# A nanobody against an archaeal HicB antitoxin

A lone tyrosine near the end of a helix marks one edge of a site that stretches across loops to a neighboring strand. The site belongs to the target, a type II toxin-antitoxin system HicB family antitoxin from Euryarchaeota. All structures and binding outcomes here were computed, not measured.

Target sequence: MPEVLLNLKIEKLEEGGYLATSEELQGLVAQGRTIAETLEIAQDVARKLIESYQEHGDPLPFDLSETEANTKYSVKIPVGVV

Starting nanobody: QVQLVESGGGLVQAGGSLRLSCAASGSEDSFYLIGWYRQAPGKQRELVAAIVLDTITVYADSVKGRFTLSRDNAKNTVYLQMNSLKPEDTAVYYCNVVDDTVYWGQGTQVTVSS

Here is the predicted structure of the unmutated complex.
Amino acid sequence: MPEVLLNLKIEKLEEGGYLATSEELQGLVAQGRTIAETLEIAQDVARKLIESYQEHGDPLPFDLSETEANTKYSVKIPVGVV
Amino acid sequence: QVQLVESGGGLVQAGGSLRLSCAASGSEDSFYLIGWYRQAPGKQRELVAAIVLDTITVYADSVKGRFTLSRDNAKNTVYLQMNSLKPEDTAVYYCNVVDDTVYWGQGTQVTVSS
């Protein structure tokens, strides 16, 4: 299954927790207790939105093309430590 | 299965106000997200305002201070009070629920004339 890479903006909330939004997928809103949880929820919500937009014929802001071989990415991941 | 019914759209002059309502039926007691999206022709649907996990209300930057989302706790109904309307607010407004899947209402047209 092809993947789409989205840039997320993650904001730490005053009440605690994190809010994720995306400029590319303007309908995406996800909230979790940690950055890791927020990313997981954001992936799930984004998938649901994209599927819904495709079902309704709504435009998507990105291509669903497969990634070429030998493409390299650099990412930061949240790691929980004691 | 969730059914969403919007009402309250229409034609209004710039600077005016409208109040949208959305009634949810056939639903569970809780949603991950309930709120309003809008879509102008040729654009993607964008978030306007939503209540997330029944705890946080999120607004698009373009509507902050002008729009207010509220919910009737006794009913599965949300309201969008839209004040100081601008022509760029013209769009089809959709009620939205996100749970195990995404549910949309039929949409209600809001047209703001200058």
């Amino acid at each position: 299954m092809p993947e789409v890479l989205l840039n997320l903006k993650i904001e730490k909330l005053e009440e605690g927790g994190y809010l994720a939004t995306s400029e590319e997928l303007q309908g995406l809103v996800a909230q979790g207790r940690t950055i890791a949880e927020t990313l997981e929820i954001a992936q799930d919500v984004a998938r649901k939105l994209i599927e819904s937009y495709q079902e309704h014929g709504d435009p998507l802001p990105f291509d669903l093309s497969e990634t070429e071989a030998n493409t390299k990415y650099s990412v930061k991941i949240p790691v929980g430590v004691v | 299965q969730v059914q969403l019914v919007e009402s309250g759209g229409g034609l209004v002059q710039a600077g005016g106000s409208l109040r949208l309502s959305c009634a949810a039926s056939g639903s569970e007691d809780s949603f991950y997200l309930i709120g309003w999206y809008r879509q102008a022709p040729g654009k993607q649907r964008e978030l306007v305002a939503a209540i997330v996990l029944d705890t946080i209300t999120v607004y698009a930057d373009s509507v902050k201070g002008r729009f207010t989302l509220s919910r009737d706790n006794a009913k599965n109904t949300v309201y969008l009070q839209m004040n100081s309307l601008k022509p760029e607010d013209t769009a089809v407004y959709y009620c939205n629920v996100v749970d195990d899947t995404v549910y949309w209402g039929q949409g209600t047209q809001v047209t703001v004339s200058s």

Numbering is sequential along each chain, not by an antibody scheme. Each mutant was made from, and compared with, the best design so far. Residues are the nanobody's unless assigned to the target.

## 1. V52M + L53F + I56D

In CDR2, Val52 and Leu53 grazed the target's Gln31, while Ile56 lay against its Leu13 and Gln31. The calculation disfavored the mutant. No reliable pose emerged, leaving the cause unknown.

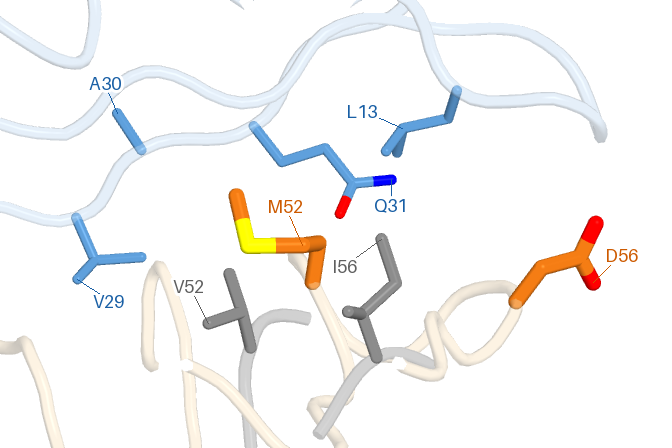
V52M and I56D near the target's Leu13, Val29 and Gln31, with old side chains gray, new ones orange and target residues blue. Each close-up shows one of several predicted models, with close polar atoms joined by dashes; some don't hold up in repeat predictions, and the text doesn't count them.

## 2. L33Q + L53S + T55D

Leu33 in CDR1 brushed the target's Val29, and Leu53 and Thr55 its Gln31. These swaps were predicted to stabilize the complex and were carried forward. The new side chains made little contact, but Tyr32 traded a hydrogen bond with the target's Gln31 backbone for one with its Asp44, and framework bonds rearranged. The benefit may have been indirect.

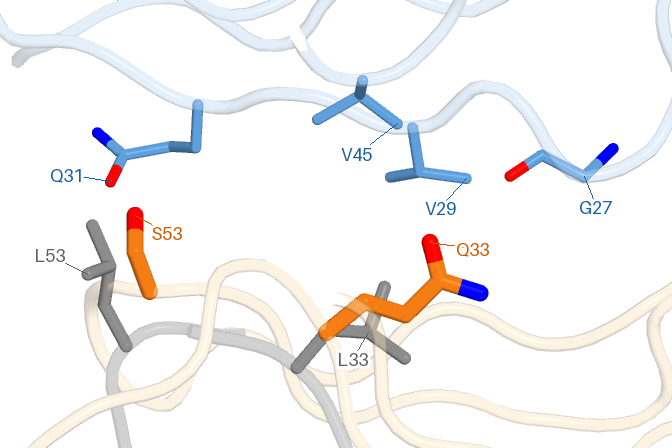
L33Q and L53S with the target's Gly27, Val29 and Gln31.

## 3. V58N

Val58 in CDR2 rested on the target's Val29. Asparagine was disfavored by the calculation. It kept the contact, but a polar amide probably made a poorer partner for a hydrocarbon side chain.

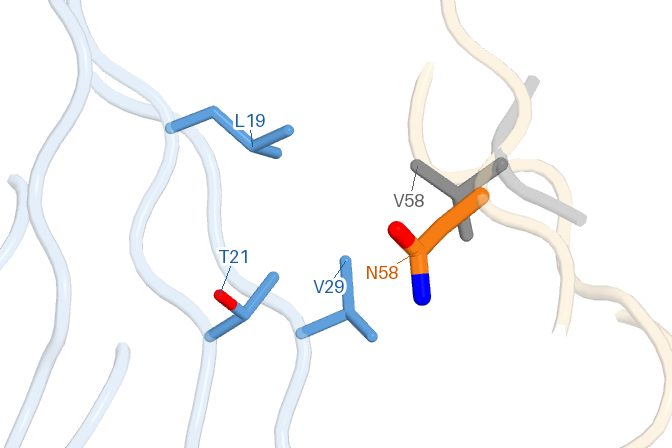
V58N beside the target's Leu19, Thr21 and Val29.

## 4. S53Y + D99G + V102F

Ser53 skimmed the target's Gln31. In CDR3, the Asp99 backbone hydrogen-bonded to the target's Lys48, and Val102 sat against its Lys48, Leu49 and Ser52. Together the swaps were predicted to destabilize the complex. The pose was uncertain, though phenylalanine may have crowded the helix.

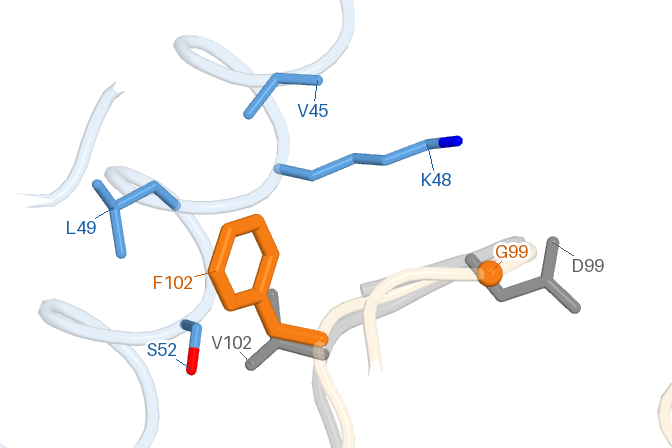
V102F and D99G near the target's Lys48, Leu49 and Ser52.

## 5. Y32W + D54N + V102D

Tyr32 covered the target's Ile41, Asp44 and Val45 and hydrogen-bonded to that aspartate. Asp54 had no lasting contact, and Val102 met the target's helix. This mutant was strongly disfavored and gave no dependable pose. Losing the tyrosine hydroxyl or pressing a charge against the target's Leu49 could each have contributed.

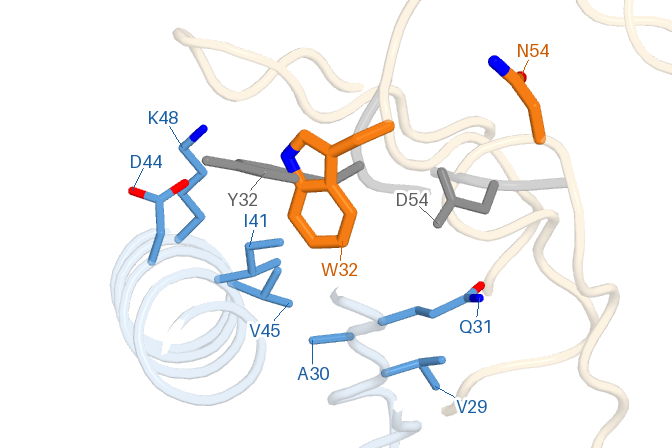
Y32W and D54N with the target's Gln31, Ile41, Asp44 and Val45.

## 6. D99L

Asp99 bonded to the target's Lys48 through its backbone. Leucine left predicted stability essentially unchanged and was not kept. The bond survived, suggesting that the acidic side chain added little.

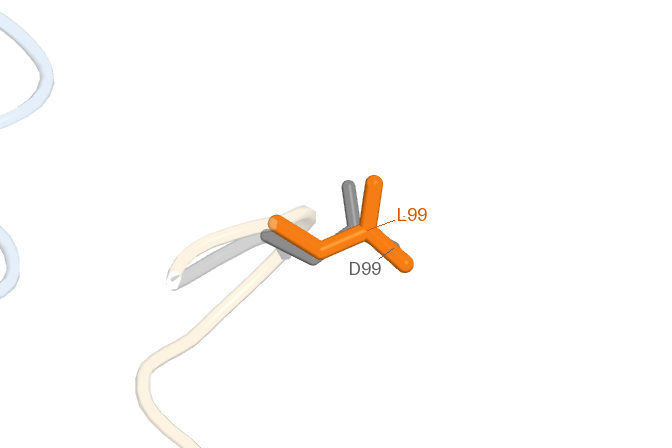
D99L, with no target residue close enough to be drawn.

## 7. S53N + D54F + D99T

Ser53 lightly touched the target's Gln31, Asp54 had no regular partner, and Asp99 held the target's Lys48. The calculation disfavored the combination. Asn53 still only grazed the target, Phe54 found no partner, and Thr99 lost the backbone bond, a possible source of the penalty.

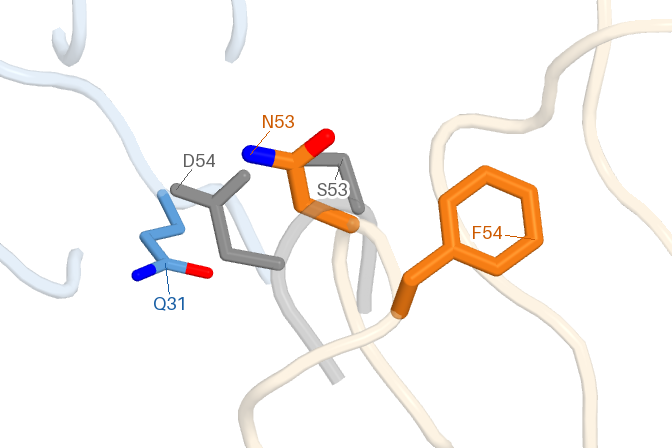
D54F and S53N by the target's Gln31, with the old binder laid onto the new pose.

## 8. Y32G

The Tyr32 ring spanned the target's Ile41, Asp44 and Val45. Removing it was predicted to destabilize the complex. Gly32 made no persistent contact, so the cost likely reflected the loss of both nonpolar cover and the hydrogen bond to the target's Asp44.

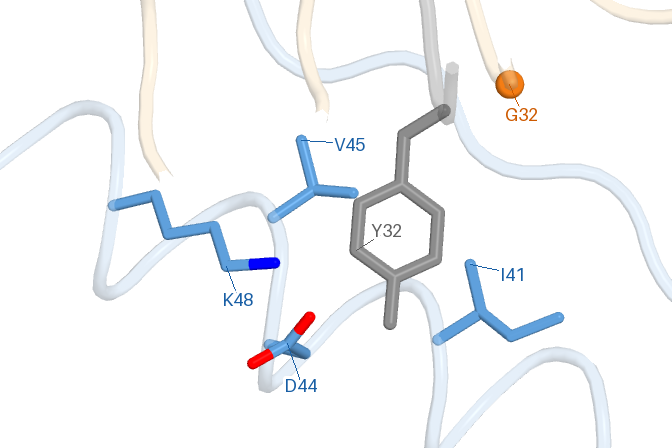
Y32G opposite the target's Ile41, Asp44 and Val45.

## 9. V98W + D100Y

In CDR3, Val98 just reached the target's Val45 and Leu49, and Asp100 its Lys48. The aromatic pair was heavily disfavored. No trustworthy pose was found; the rings may have needed more room than the helix allowed.

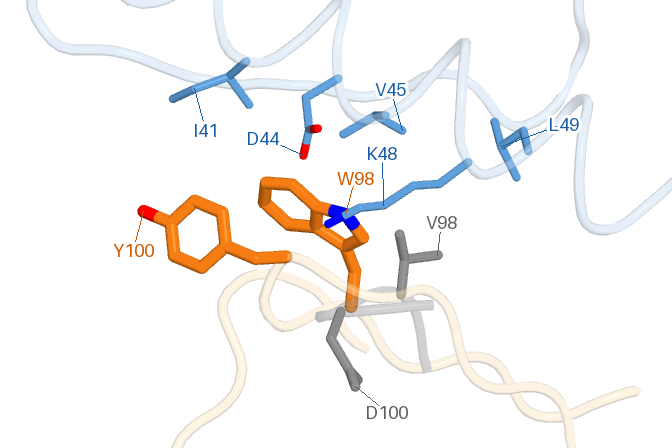
V98W and D100Y near the target's Val45, Lys48 and Leu49.

## 10. V52N + D54R

Val52 now leaned on the target's Val29, while Asp54 remained unengaged. The calculation favored this mutant, which became the best design so far. Asn52 hydrogen-bonded to the target's Val29 backbone and Gln31, Arg54 lay along that glutamine, and Gln33 also bonded to the Val29 backbone. Amides can both donate and accept hydrogen bonds, which probably suited this exposed strand edge, though neither swap was tested alone.

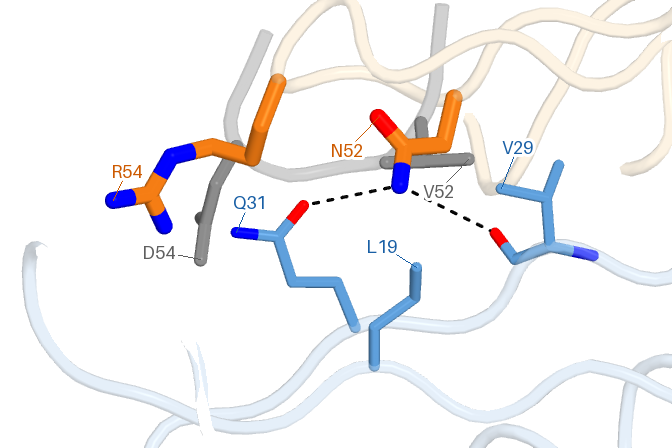
V52N and D54R with the target's Leu19, Val29 and Gln31.

## 11. I56G

Ile56 contacted the target's Leu13, Leu19 and Gln31. Glycine was predicted to stabilize the complex and was retained. Its backbone hydrogen-bonded to the target's Gln31, while in the framework Tyr37 bonded to the target's Tyr53 and Arg45 settled against its Asp58. Shedding the side chain may have let the loop approach more closely and the nanobody reseat itself.

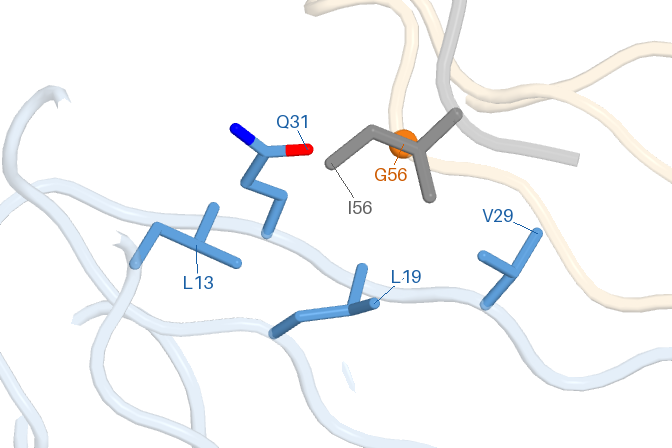
I56G beside the target's Leu13, Leu19 and Gln31.

## 12. V58L

Val58 lay against the target's Thr21 and Val29. The calculation was about indifferent to leucine, so valine stayed. Leu58 met the target's Gly27 and Val29, suggesting that nonpolar character mattered more than exact shape.

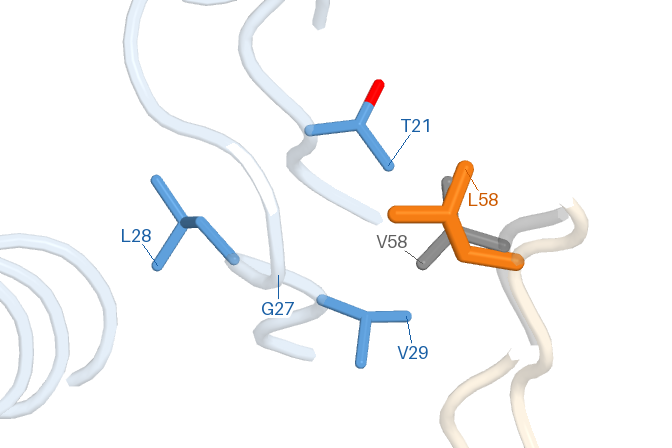
V58L near the target's Thr21, Gly27 and Val29.

## 13. G56A + V98I + D99Y

Gly56 bonded to the target's Gln31, while Val98 and Asp99 engaged its Lys48. Predicted stability fell. Ile98 also reached the target's Leu49 and Tyr99 kept the backbone bond, but Ala56 touched the target's Leu19 instead of bonding to its Gln31. The framework contacts gained with glycine vanished, hinting that even a methyl group interfered.

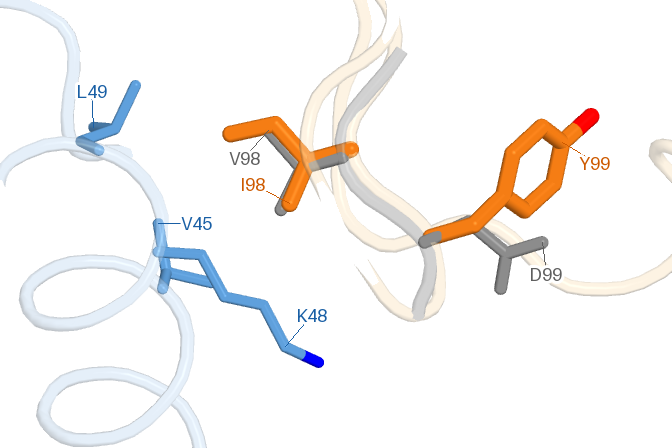
V98I and D99Y by the target's Val45, Lys48 and Leu49.

## 14. I51V + D55Y + G56Q

Ile51 brushed the target's Val29, Asp55 brushed its Gln31, and Gly56 bonded to that glutamine. The mutant was disfavored. Val51 changed little and Tyr55 had no stable partner. Gln56 reached the target's Leu13, Leu19 and Glu15, but the bond to its Gln31 and the same framework contacts were lost, again pointing to position 56.

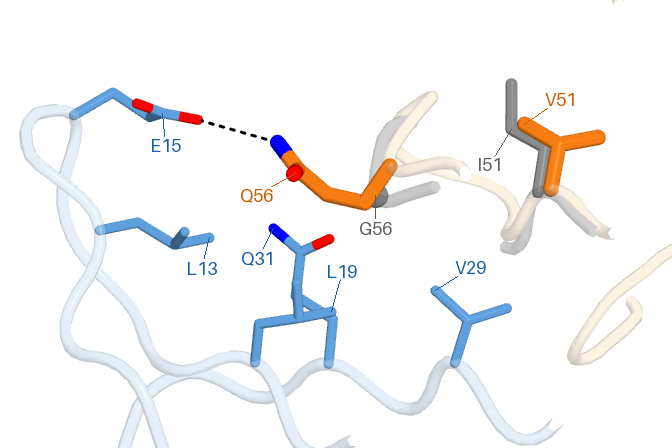
G56Q and I51V with the target's Leu13, Glu15, Leu19 and Val29.

## 15. Y32H + N52S

Tyr32 hydrogen-bonded to the target's Asp44, and Asn52 to its Val29 backbone and Gln31. These swaps were predicted to destabilize the complex greatly. His32 still covered the target's Ile41 and Val45 but missed its Asp44, and Ser52 kept only the bond to its Gln31. Both side chains were probably too short.

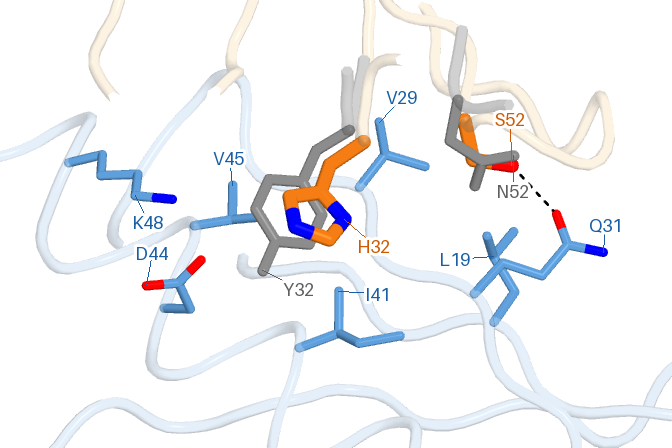
Y32H and N52S with the target's Val29, Gln31, Ile41, Asp44 and Val45.

## 16. Q33V + D100Q + V102W

Gln33 hydrogen-bonded to the target's backbone at Gly27 and Val29, Asp100 skimmed its Lys48, and Val102 fitted against its helix. The calculation strongly disfavored the mutant and settled on no credible pose. Valine could not have made glutamine's side-chain bonds, and tryptophan may have been too bulky.

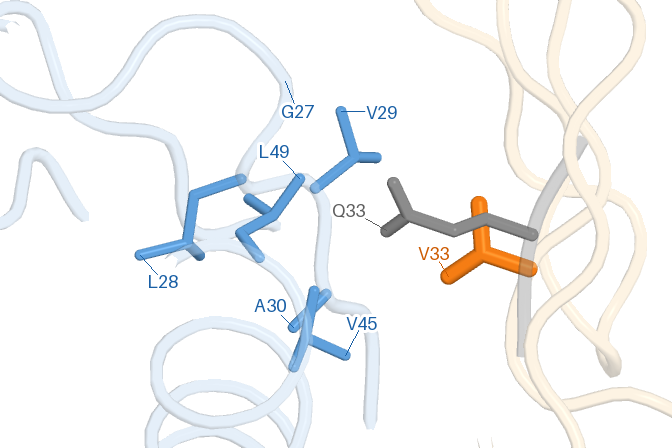
Q33V near the target's Gly27, Leu28 and Val29.

## 17. N52Y

Asn52 linked the target's Val29 backbone and Gln31. Tyrosine was predicted to destabilize the complex severely. Its ring lay over the target's Leu19, Val29 and Gln31 without asparagine's hydrogen bonds, while Gln33 and Tyr37 lost their bonds to the target's Gly27 and Tyr53, respectively. Added surface apparently could not replace polar pairing.

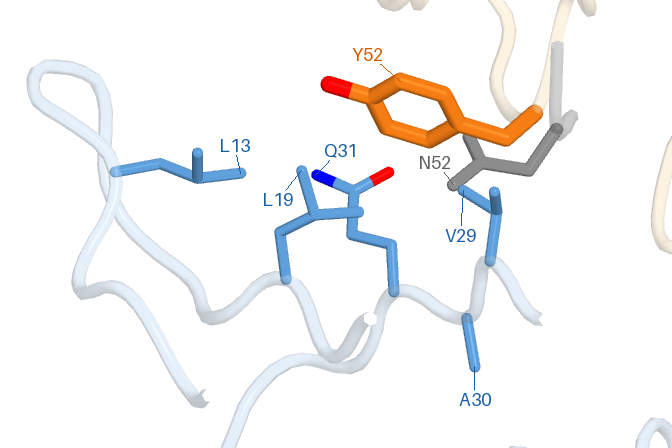
N52Y against the target's Leu19, Val29 and Gln31.

## The resulting design

Mutant 11 was the best overall, carrying L33Q + V52N + L53S + D54R + T55D + I56G. The calculation favored it far above the starting nanobody and modelled its interface with confidence.

Final nanobody: QVQLVESGGGLVQAGGSLRLSCAASGSEDSFYQIGWYRQAPGKQRELVAAINSRDGTVYADSVKGRFTLSRDNAKNTVYLQMNSLKPEDTAVYYCNVVDDTVYWGQGTQVTVSS

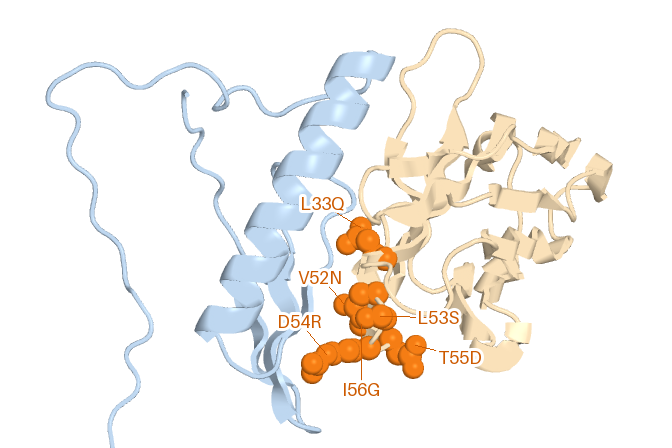
The whole final complex, with the target pale blue, the nanobody pale orange and side chains that differ from the start as orange spheres.

## What this target wants from a binder

Along the target's Gly27 to Gln31 stretch, the predictions favor hydrogen-bonding amides at binder positions 33 and 52, glycine at 56, and valine or leucine at 58. Against its helix, they favor tyrosine at 32, long enough to reach the target's Asp44 while covering its Ile41 and Val45. Compact valines remained at 98 and 102, and position 99 appears to act through its backbone. Framework residues Tyr37, Arg45, Leu47 and Trp104 complete the modelled interface, bonding to the target's Tyr53, Asp58, Gln26 and Ser52, respectively.

The predictions argue against removing the ring at 32, placing an aromatic at 52, or putting an amide at 58. Side chains at 56 and large aromatics in CDR3 also look risky, although the evidence for the latter comes only from combined swaps.